Scientist: A loop histidine sits at the heart of this site, with several binder residues gathered around it. The target is a dinitrogenase iron-molybdenum cofactor biosynthesis domain-containing protein from Bacillota.

Its sequence: MTKKIAIPTNGEALDPHFGRALEFTVFEIEGNEAHKAEVLSTLNLQHQHEGLASMFKSKGIEALVCGGIGGGMINALTAAGMEIVNGASGNVVDVANAYAQGNLVTKEAVCHEHGDECHHHG

The starting 79-residue minibinder: PSEWELFIIRLRKLAKLSKKERIIESRRLAREFKRLLKKNLPSEEDIQIMYRLVEEYEKDPEFNRQMKDFRDAFYDYAD

Predicted starting complex, target first:
């Protein structure tokens, strides 16, 4: 059984602006590997919180791996049962592979300024 | 009209303001946006109207800088 994730995409890079993203790249995670499955066009769904949530759910997407994301978007996606991993950046394939390997570094996961354990939940 | 319709009217008027007035109004709009969010959420239609205005305003780099306070507050919710 594979896990599907989606990453907002601008060219080869993670798009740091979730609601403005024109594309989302879907990866199927199998073990430690991420396999690109498809690219979803979101041209007509920008900032449409319920519309995006419904589309991702219909595609079987279980997690969104992204950079920035707004409070209204978070509410809609989590209400639809999806997990959100925010604070990522860089090449979209590299992010997906790091996610699959459990090596993804995000802004929330880095707590070097306040000690060894940081379980900050927004 | 609803509070969100009145807010959008103020947002449209940013285009008519001078540089100094626009910076001040952007800060006021940011505070009002956050206040309204605590009171009631905008509809999807309201979000789209506001997004289209912000997108149009962003085309002018000076305007974009002058409306930074509101733009940041809007995307903190909508993005």
């Amino acid at each position: 059984m594979t896990k599907k994730i989606a990453i907002p995409t601008n060219g080869e890079a993670l798009d740091p602006h979730f609601g403005r993203a024109l594309e989302f790249t879907v990866f199927e995670i199998e073990g430690n590997e991420a396999h690109k499955a498809e690219v979803l066009s979101t041209l007509n769904l920008q900032h449409q919180h319920e519309g995006l949530a419904s589309m991702f759910k219909s595609k079987g997407i279980e997690a969104l791996v992204c950079g920035g994301i707004g409070g209204g978007m978070i509410n809609a996606l989590t209400a639809a049962g999806m997990e959100i991993v925010n604070g990522a950046s860089g090449n979209v394939v590299d992010v997906a592979n790091a996610y699959a390997q459990g090596n993804l570094v995000t802004k929330e996961a880095v707590c070097h300024e306040h000690g060894d354990e940081c379980h900050h939940h927004g | 009209p609803s509070e969100w319709e009145l807010f959008i009217i103020r947002l449209r008027k940013l285009a008519k303001l001078s540089k100094k007035e626009r910076i001040i109004e952007s800060r006021r709009l940011a505070r009002e946006f956050k206040r309204l969010l605590k009171k009631n959420l905008p509809s999807e239609e309201d979000i789209q109207i506001m997004y289209r205005l912000v997108e149009e305003y962003e085309k002018d780099p000076e305007f974009n800088r002058q409306m930074k306070d509101f733009r940041d507050a809007f995307y903190d919710y909508a993005d």

How do they meet?

Colleague: That histidine is the target's His47, touched by the binder's Tyr51, Tyr75, Ala78 and Asp79. Binder helix 3 lies against its loop, while the end of helix 4 hydrogen-bonds to the backbone of target Gly71 and Gly72. All structures and binding effects here are computed and would need confirming by experiment.

Scientist: True or false: phenylalanine in place of the binder's Asp76 would outperform the starting design.

Colleague: False, it is predicted to underperform. Asp76, in helix 4, makes a backbone hydrogen bond with target Gly71, and with phenylalanine no reliable binding pose emerges. The bond needs no particular side chain, so the bulky ring may disturb it indirectly. The starting design remains our template, the best so far.

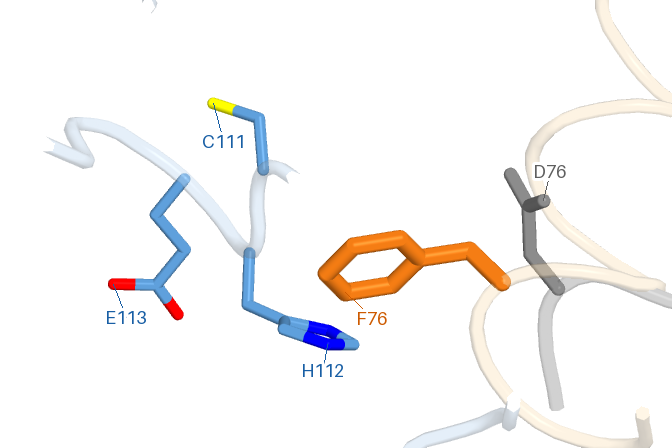
Phenylalanine (orange) in place of binder Asp76 (gray), with target Cys111, His112 and Glu113 in blue. Each close-up shows one of several predicted models, with close polar atoms joined by dashes; the text goes by what most predictions agree on, which may be fewer bonds.

Scientist: What does lysine in place of the binder's Glu45 do to the strength of the complex?

Colleague: Nothing notable is predicted. Neither residue keeps in contact with the target from this helix 3 position, which may be why reversing the charge is tolerated. Glu45 stays.

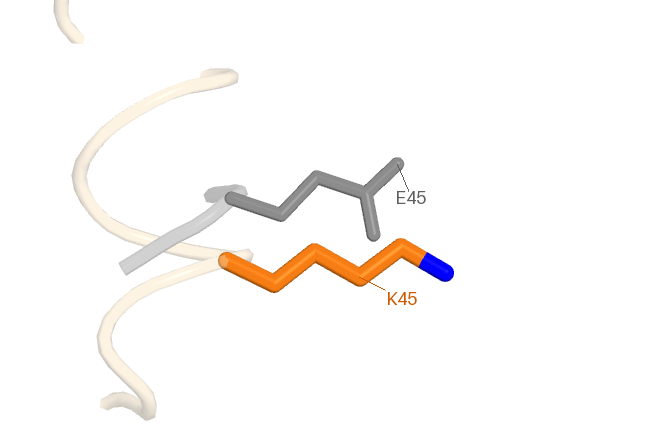
Lysine in place of binder Glu45, with no target residue near enough to show.

Scientist: With histidine in place of the binder's Ala78, would binding suffer?

Colleague: Yes, predicted binding suffers greatly. Ala78, in helix 4, nestles against target His47, and its backbone hydrogen-bonds to target His47 and His49. The variant cannot be placed with confidence, suggesting there is too little room for a ring.

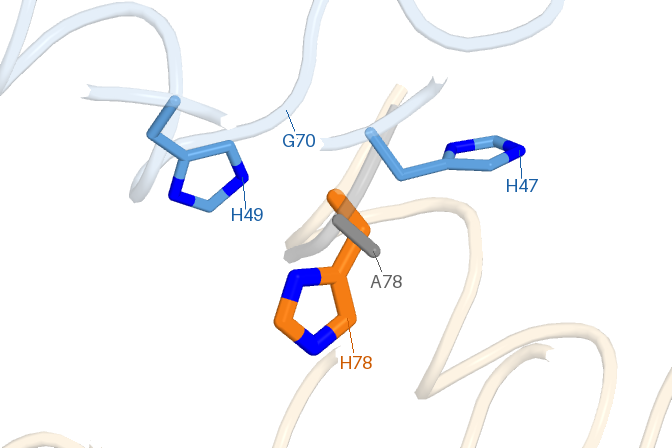
Histidine in place of binder Ala78, with target His47, His49 and Gly70.

Scientist: Does the variant with aspartate in place of the binder's Glu44 bind less well than the template?

Colleague: No, it is predicted to bind better, and becomes the template. Glu44, in helix 3, touches target Gln48 and hydrogen-bonds to the backbone of target His49. Aspartate keeps both contacts, adds bonds to the backbone of target Glu50 and Gly51, rests against Glu50, and bonds to target Gln48 through its own backbone. Being one carbon shorter seems to position the carboxylate better for this backbone. Meanwhile, binder Ile47 gains contact with target His47 and His49, while binder Gln48 loses its bond to the backbone of target Gln46.

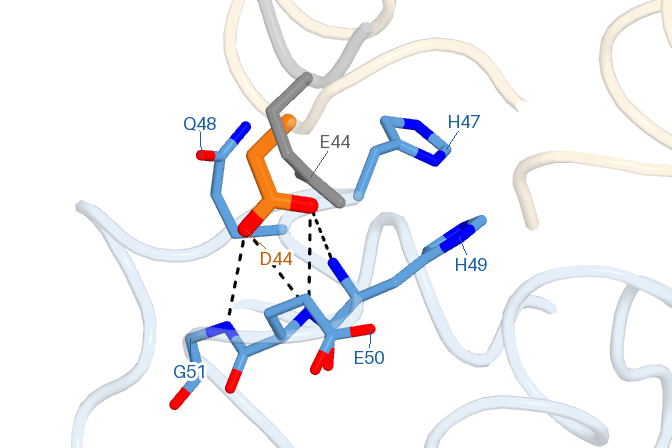
Aspartate in place of binder Glu44, with target His47 through Gly51.

Scientist: Should I prioritize leucine in place of the binder's Ile47?

Colleague: Yes, predicted binding rises sharply, so this mutation joins the template. In helix 3, isoleucine touches target His47 and His49, whereas leucine touches only His49. Binder Tyr77 also stops resting against target Gly71. These losses don't explain the gain, though leucine's greater preference for helices might contribute.

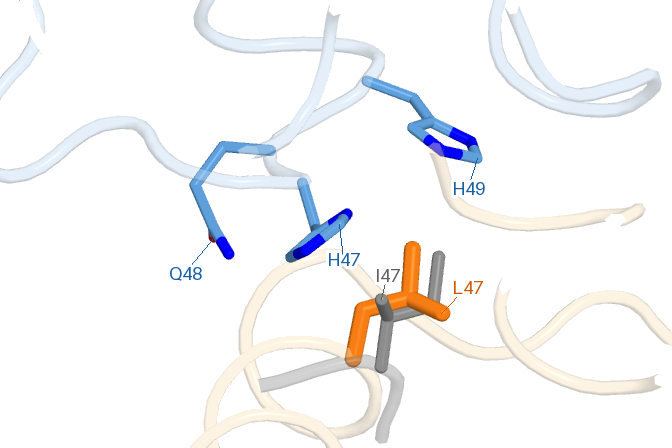
Leucine in place of binder Ile47, with target His47, Gln48 and His49.

Scientist: Is asparagine in place of the binder's Tyr77 expected to keep, gain or lose binding?

Colleague: It is expected to lose a great deal. Tyr77, in helix 4, lies against target His49 and Gly72 and makes backbone hydrogen bonds with target Gly71 and Gly72. Asparagine leaves the pose uncertain, perhaps because the broad ring is what steadies those bonds.

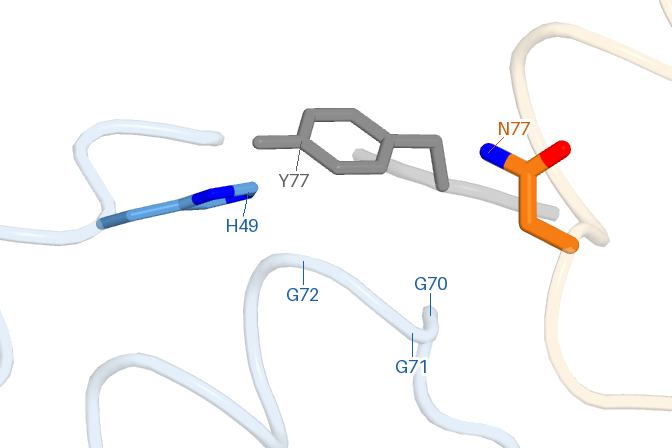
Asparagine in place of binder Tyr77, overlaid on the template's pose, with target His49 and Gly70 through Gly72.

Scientist: True or false: histidine in place of the binder's Tyr51 would outperform the template.

Colleague: False, its modelled binding is weaker. From helix 3, Tyr51 spans target Arg20, Gln46 and His47. Histidine keeps the latter two and adds a hydrogen bond to His47, which apparently does not make up for losing Arg20.

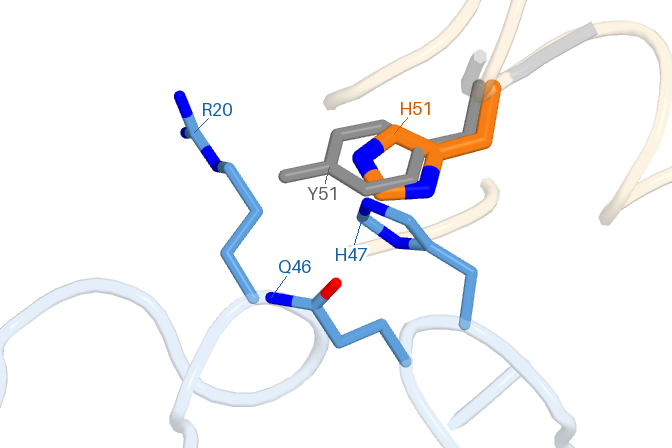
Histidine in place of binder Tyr51, with target Arg20, Gln46 and His47.

Scientist: What does methionine in place of the binder's Glu58 do to the complex?

Colleague: It is predicted to weaken it greatly. Neither side chain at this helix 3 position holds a lasting contact with the target, so contacts offer no explanation. Losing a negative charge in the vicinity of target Arg20 is one possibility.

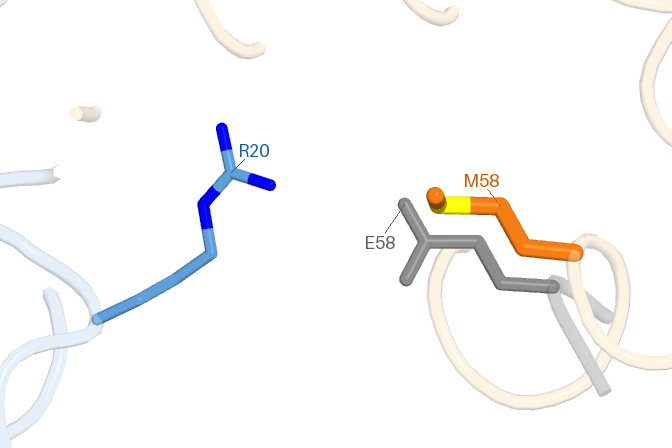
Methionine in place of binder Glu58, with target Arg20.

Scientist: If leucine were in place of the binder's Ala78, would binding suffer?

Colleague: Yes, severely, by the prediction. Alanine's fit beside target His47 and His49 gives way to an unreliable pose. Since polar histidine and nonpolar leucine both fare badly here, size is the likely problem.

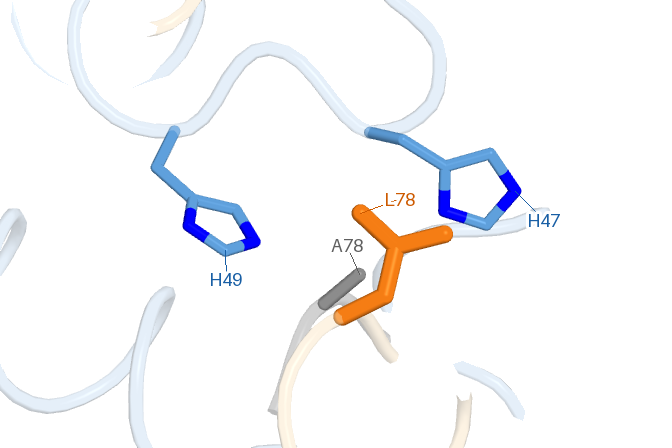
Leucine in place of binder Ala78, with target His47 and His49.

Scientist: Does the variant with methionine in place of the binder's Gln48 bind less well?

Colleague: No, it is computed to bind better, and is the new template. The binder's glutamine, in helix 3, only grazes the target's own Gln48. Methionine settles against it, possibly helped by its flexible, nonpolar chain.

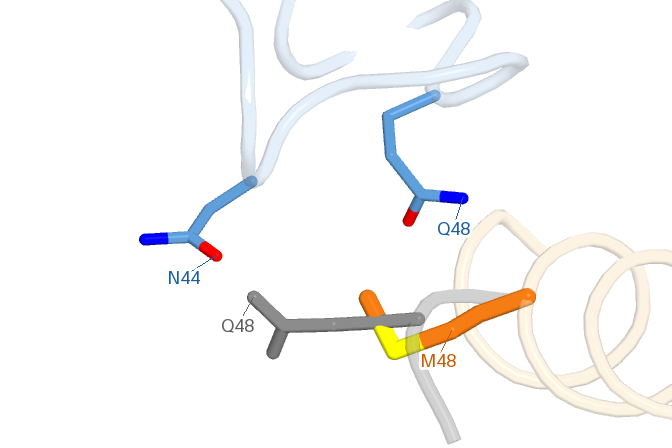
Methionine in place of binder Gln48, with target Asn44 and Gln48.

Scientist: Should I prioritize asparagine in place of that new Met48?

Colleague: There is no particular reason to, as predicted binding is about the same. Asparagine only brushes target Gln48, so methionine's closer contact may not be what explains its gain over glutamine. The template keeps Met48.

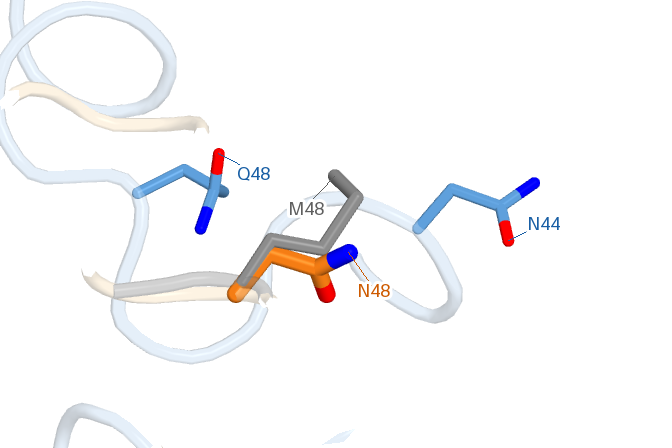
Asparagine in place of binder Met48, with target Asn44 and Gln48.

Scientist: Would alanine in place of the binder's Asp44 keep, gain or lose binding?

Colleague: A large loss is expected. Alanine has no carboxylate, and this position's hold on target Gln48 through Gly51 disappears. The binder shifts: its Leu47 trades target His49 for His47, its Met48 leaves target Gln48, and its Tyr51 leaves target Gln46. Binder Glu55 gains a salt bridge with target Arg20, and binder Tyr75 reaches target His17, evidently without compensating. Asp44 appears to anchor helix 3.

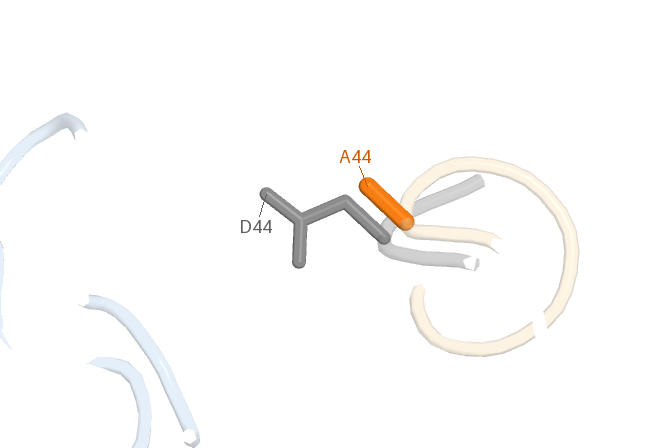
Alanine in place of binder Asp44, with the template overlaid on the new pose and no target residue near enough to show.

Scientist: True or false: tyrosine in place of the binder's Lys34 would outperform the template.

Colleague: False, it is predicted to do far worse. Lys34, in helix 2, has no consistent target contact, yet tyrosine leaves no dependable pose. The contacts don't account for this, and the effect may be on the binder's own fold.

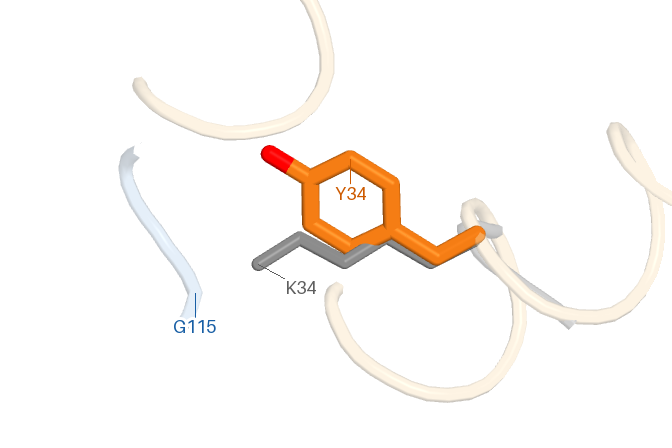
Tyrosine in place of binder Lys34, overlaid on the template's pose, with target Gly115.

Scientist: What does arginine in place of the binder's Tyr77 do to the complex?

Colleague: It greatly weakens the modelled complex. Where tyrosine sits against target His49 and Gly72, arginine yields no trustworthy arrangement. Neither a long charged chain nor a short polar one seems able to replace the aromatic ring.

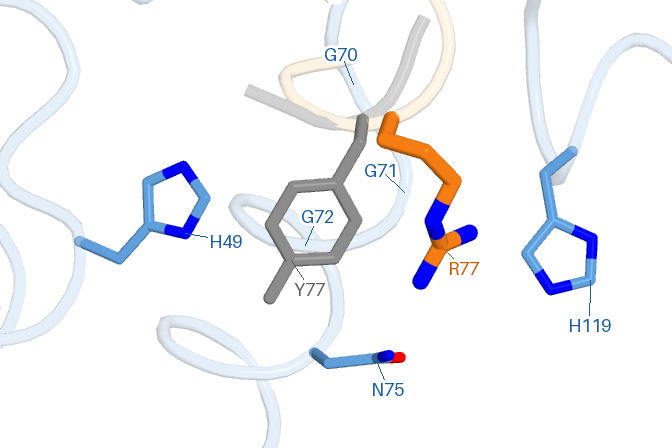
Arginine in place of binder Tyr77, overlaid on the template's pose, with target His49, Gly70 through Gly72, Asn75 and His119.

Scientist: With valine in place of the binder's Tyr51, would binding suffer?

Colleague: Yes, predicted binding falls steeply. Valine touches target His47 but misses Arg20 and Gln46, and binder Asp44 loses its contacts with target Gln48 and His49. Binder Tyr77 does rest against target Gly71 again, and binder Asp79 gains a hydrogen bond to target His17. Taken with the histidine variant, this suggests position 51 needs tyrosine's reach.

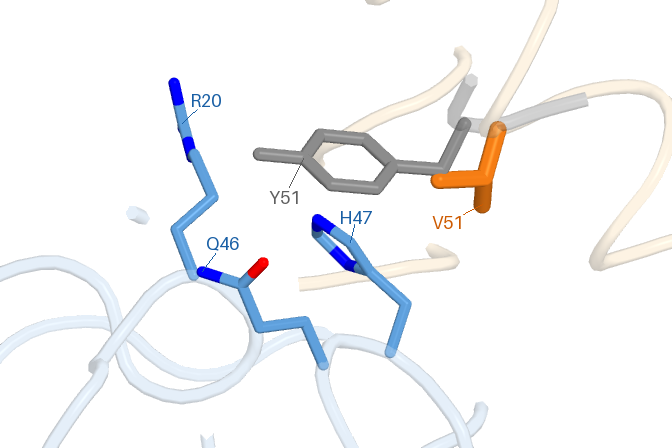
Valine in place of binder Tyr51, with target Arg20, Gln46 and His47.

Scientist: Does the variant with histidine in place of the binder's Leu47 bind less well?

Colleague: Yes, much less well in the prediction. Leucine leans on target His49, whereas histidine gives no convincing pose. A rigid polar ring may fit poorly where aliphatic leucine or isoleucine can sit.

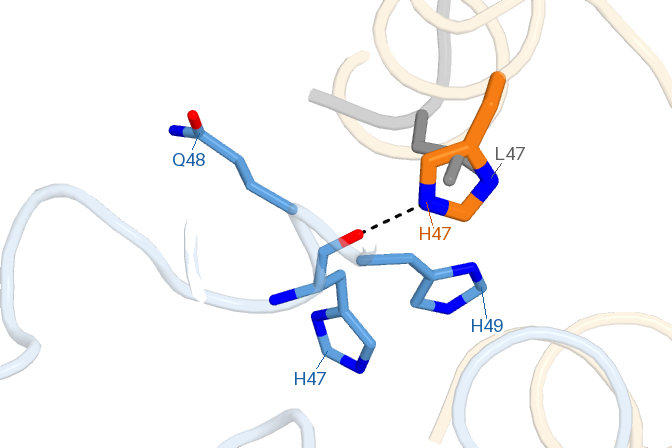
Histidine in place of binder Leu47, with target His47, Gln48 and His49.

Scientist: Which design is best overall?

Colleague: The one with aspartate in place of Glu44, leucine in place of Ile47 and methionine in place of Gln48. It is predicted to bind far better than the start, with a confidently modelled interface.

Its sequence: PSEWELFIIRLRKLAKLSKKERIIESRRLAREFKRLLKKNLPSDEDLMIMYRLVEEYEKDPEFNRQMKDFRDAFYDYAD

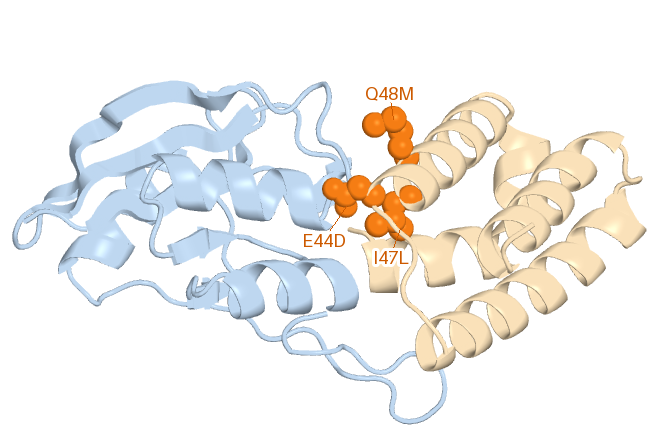
The whole final complex, with the target pale blue, the binder pale orange and the mutated side chains as orange spheres.

Scientist: So what does this target want from a binder?

Colleague: On binder helix 3, the predictions favor a short carboxylate at 44 for the backbone of target His49 through Gly51, leucine at 47 against target His49, and tyrosine at 51 reaching target Arg20. Methionine and asparagine serve about equally at 48. On helix 4, they favor aspartate at 76, aromatic tyrosine at 77 and small alanine at 78, all hydrogen-bonding through their backbones. Binder Tyr75 and Asp79 both contact target Arg20 and His47, with Asp79 forming a salt bridge to Arg20, though alternatives there are untested.

The predictions argue against bulk at binder positions 76 and 78, removing the carboxylate at 44, histidine at 47, shrinking Tyr51, or losing the ring at 77. They also urge care beyond the direct contacts: the binder's Glu45 tolerates lysine, but its Lys34 and Glu58 are best kept.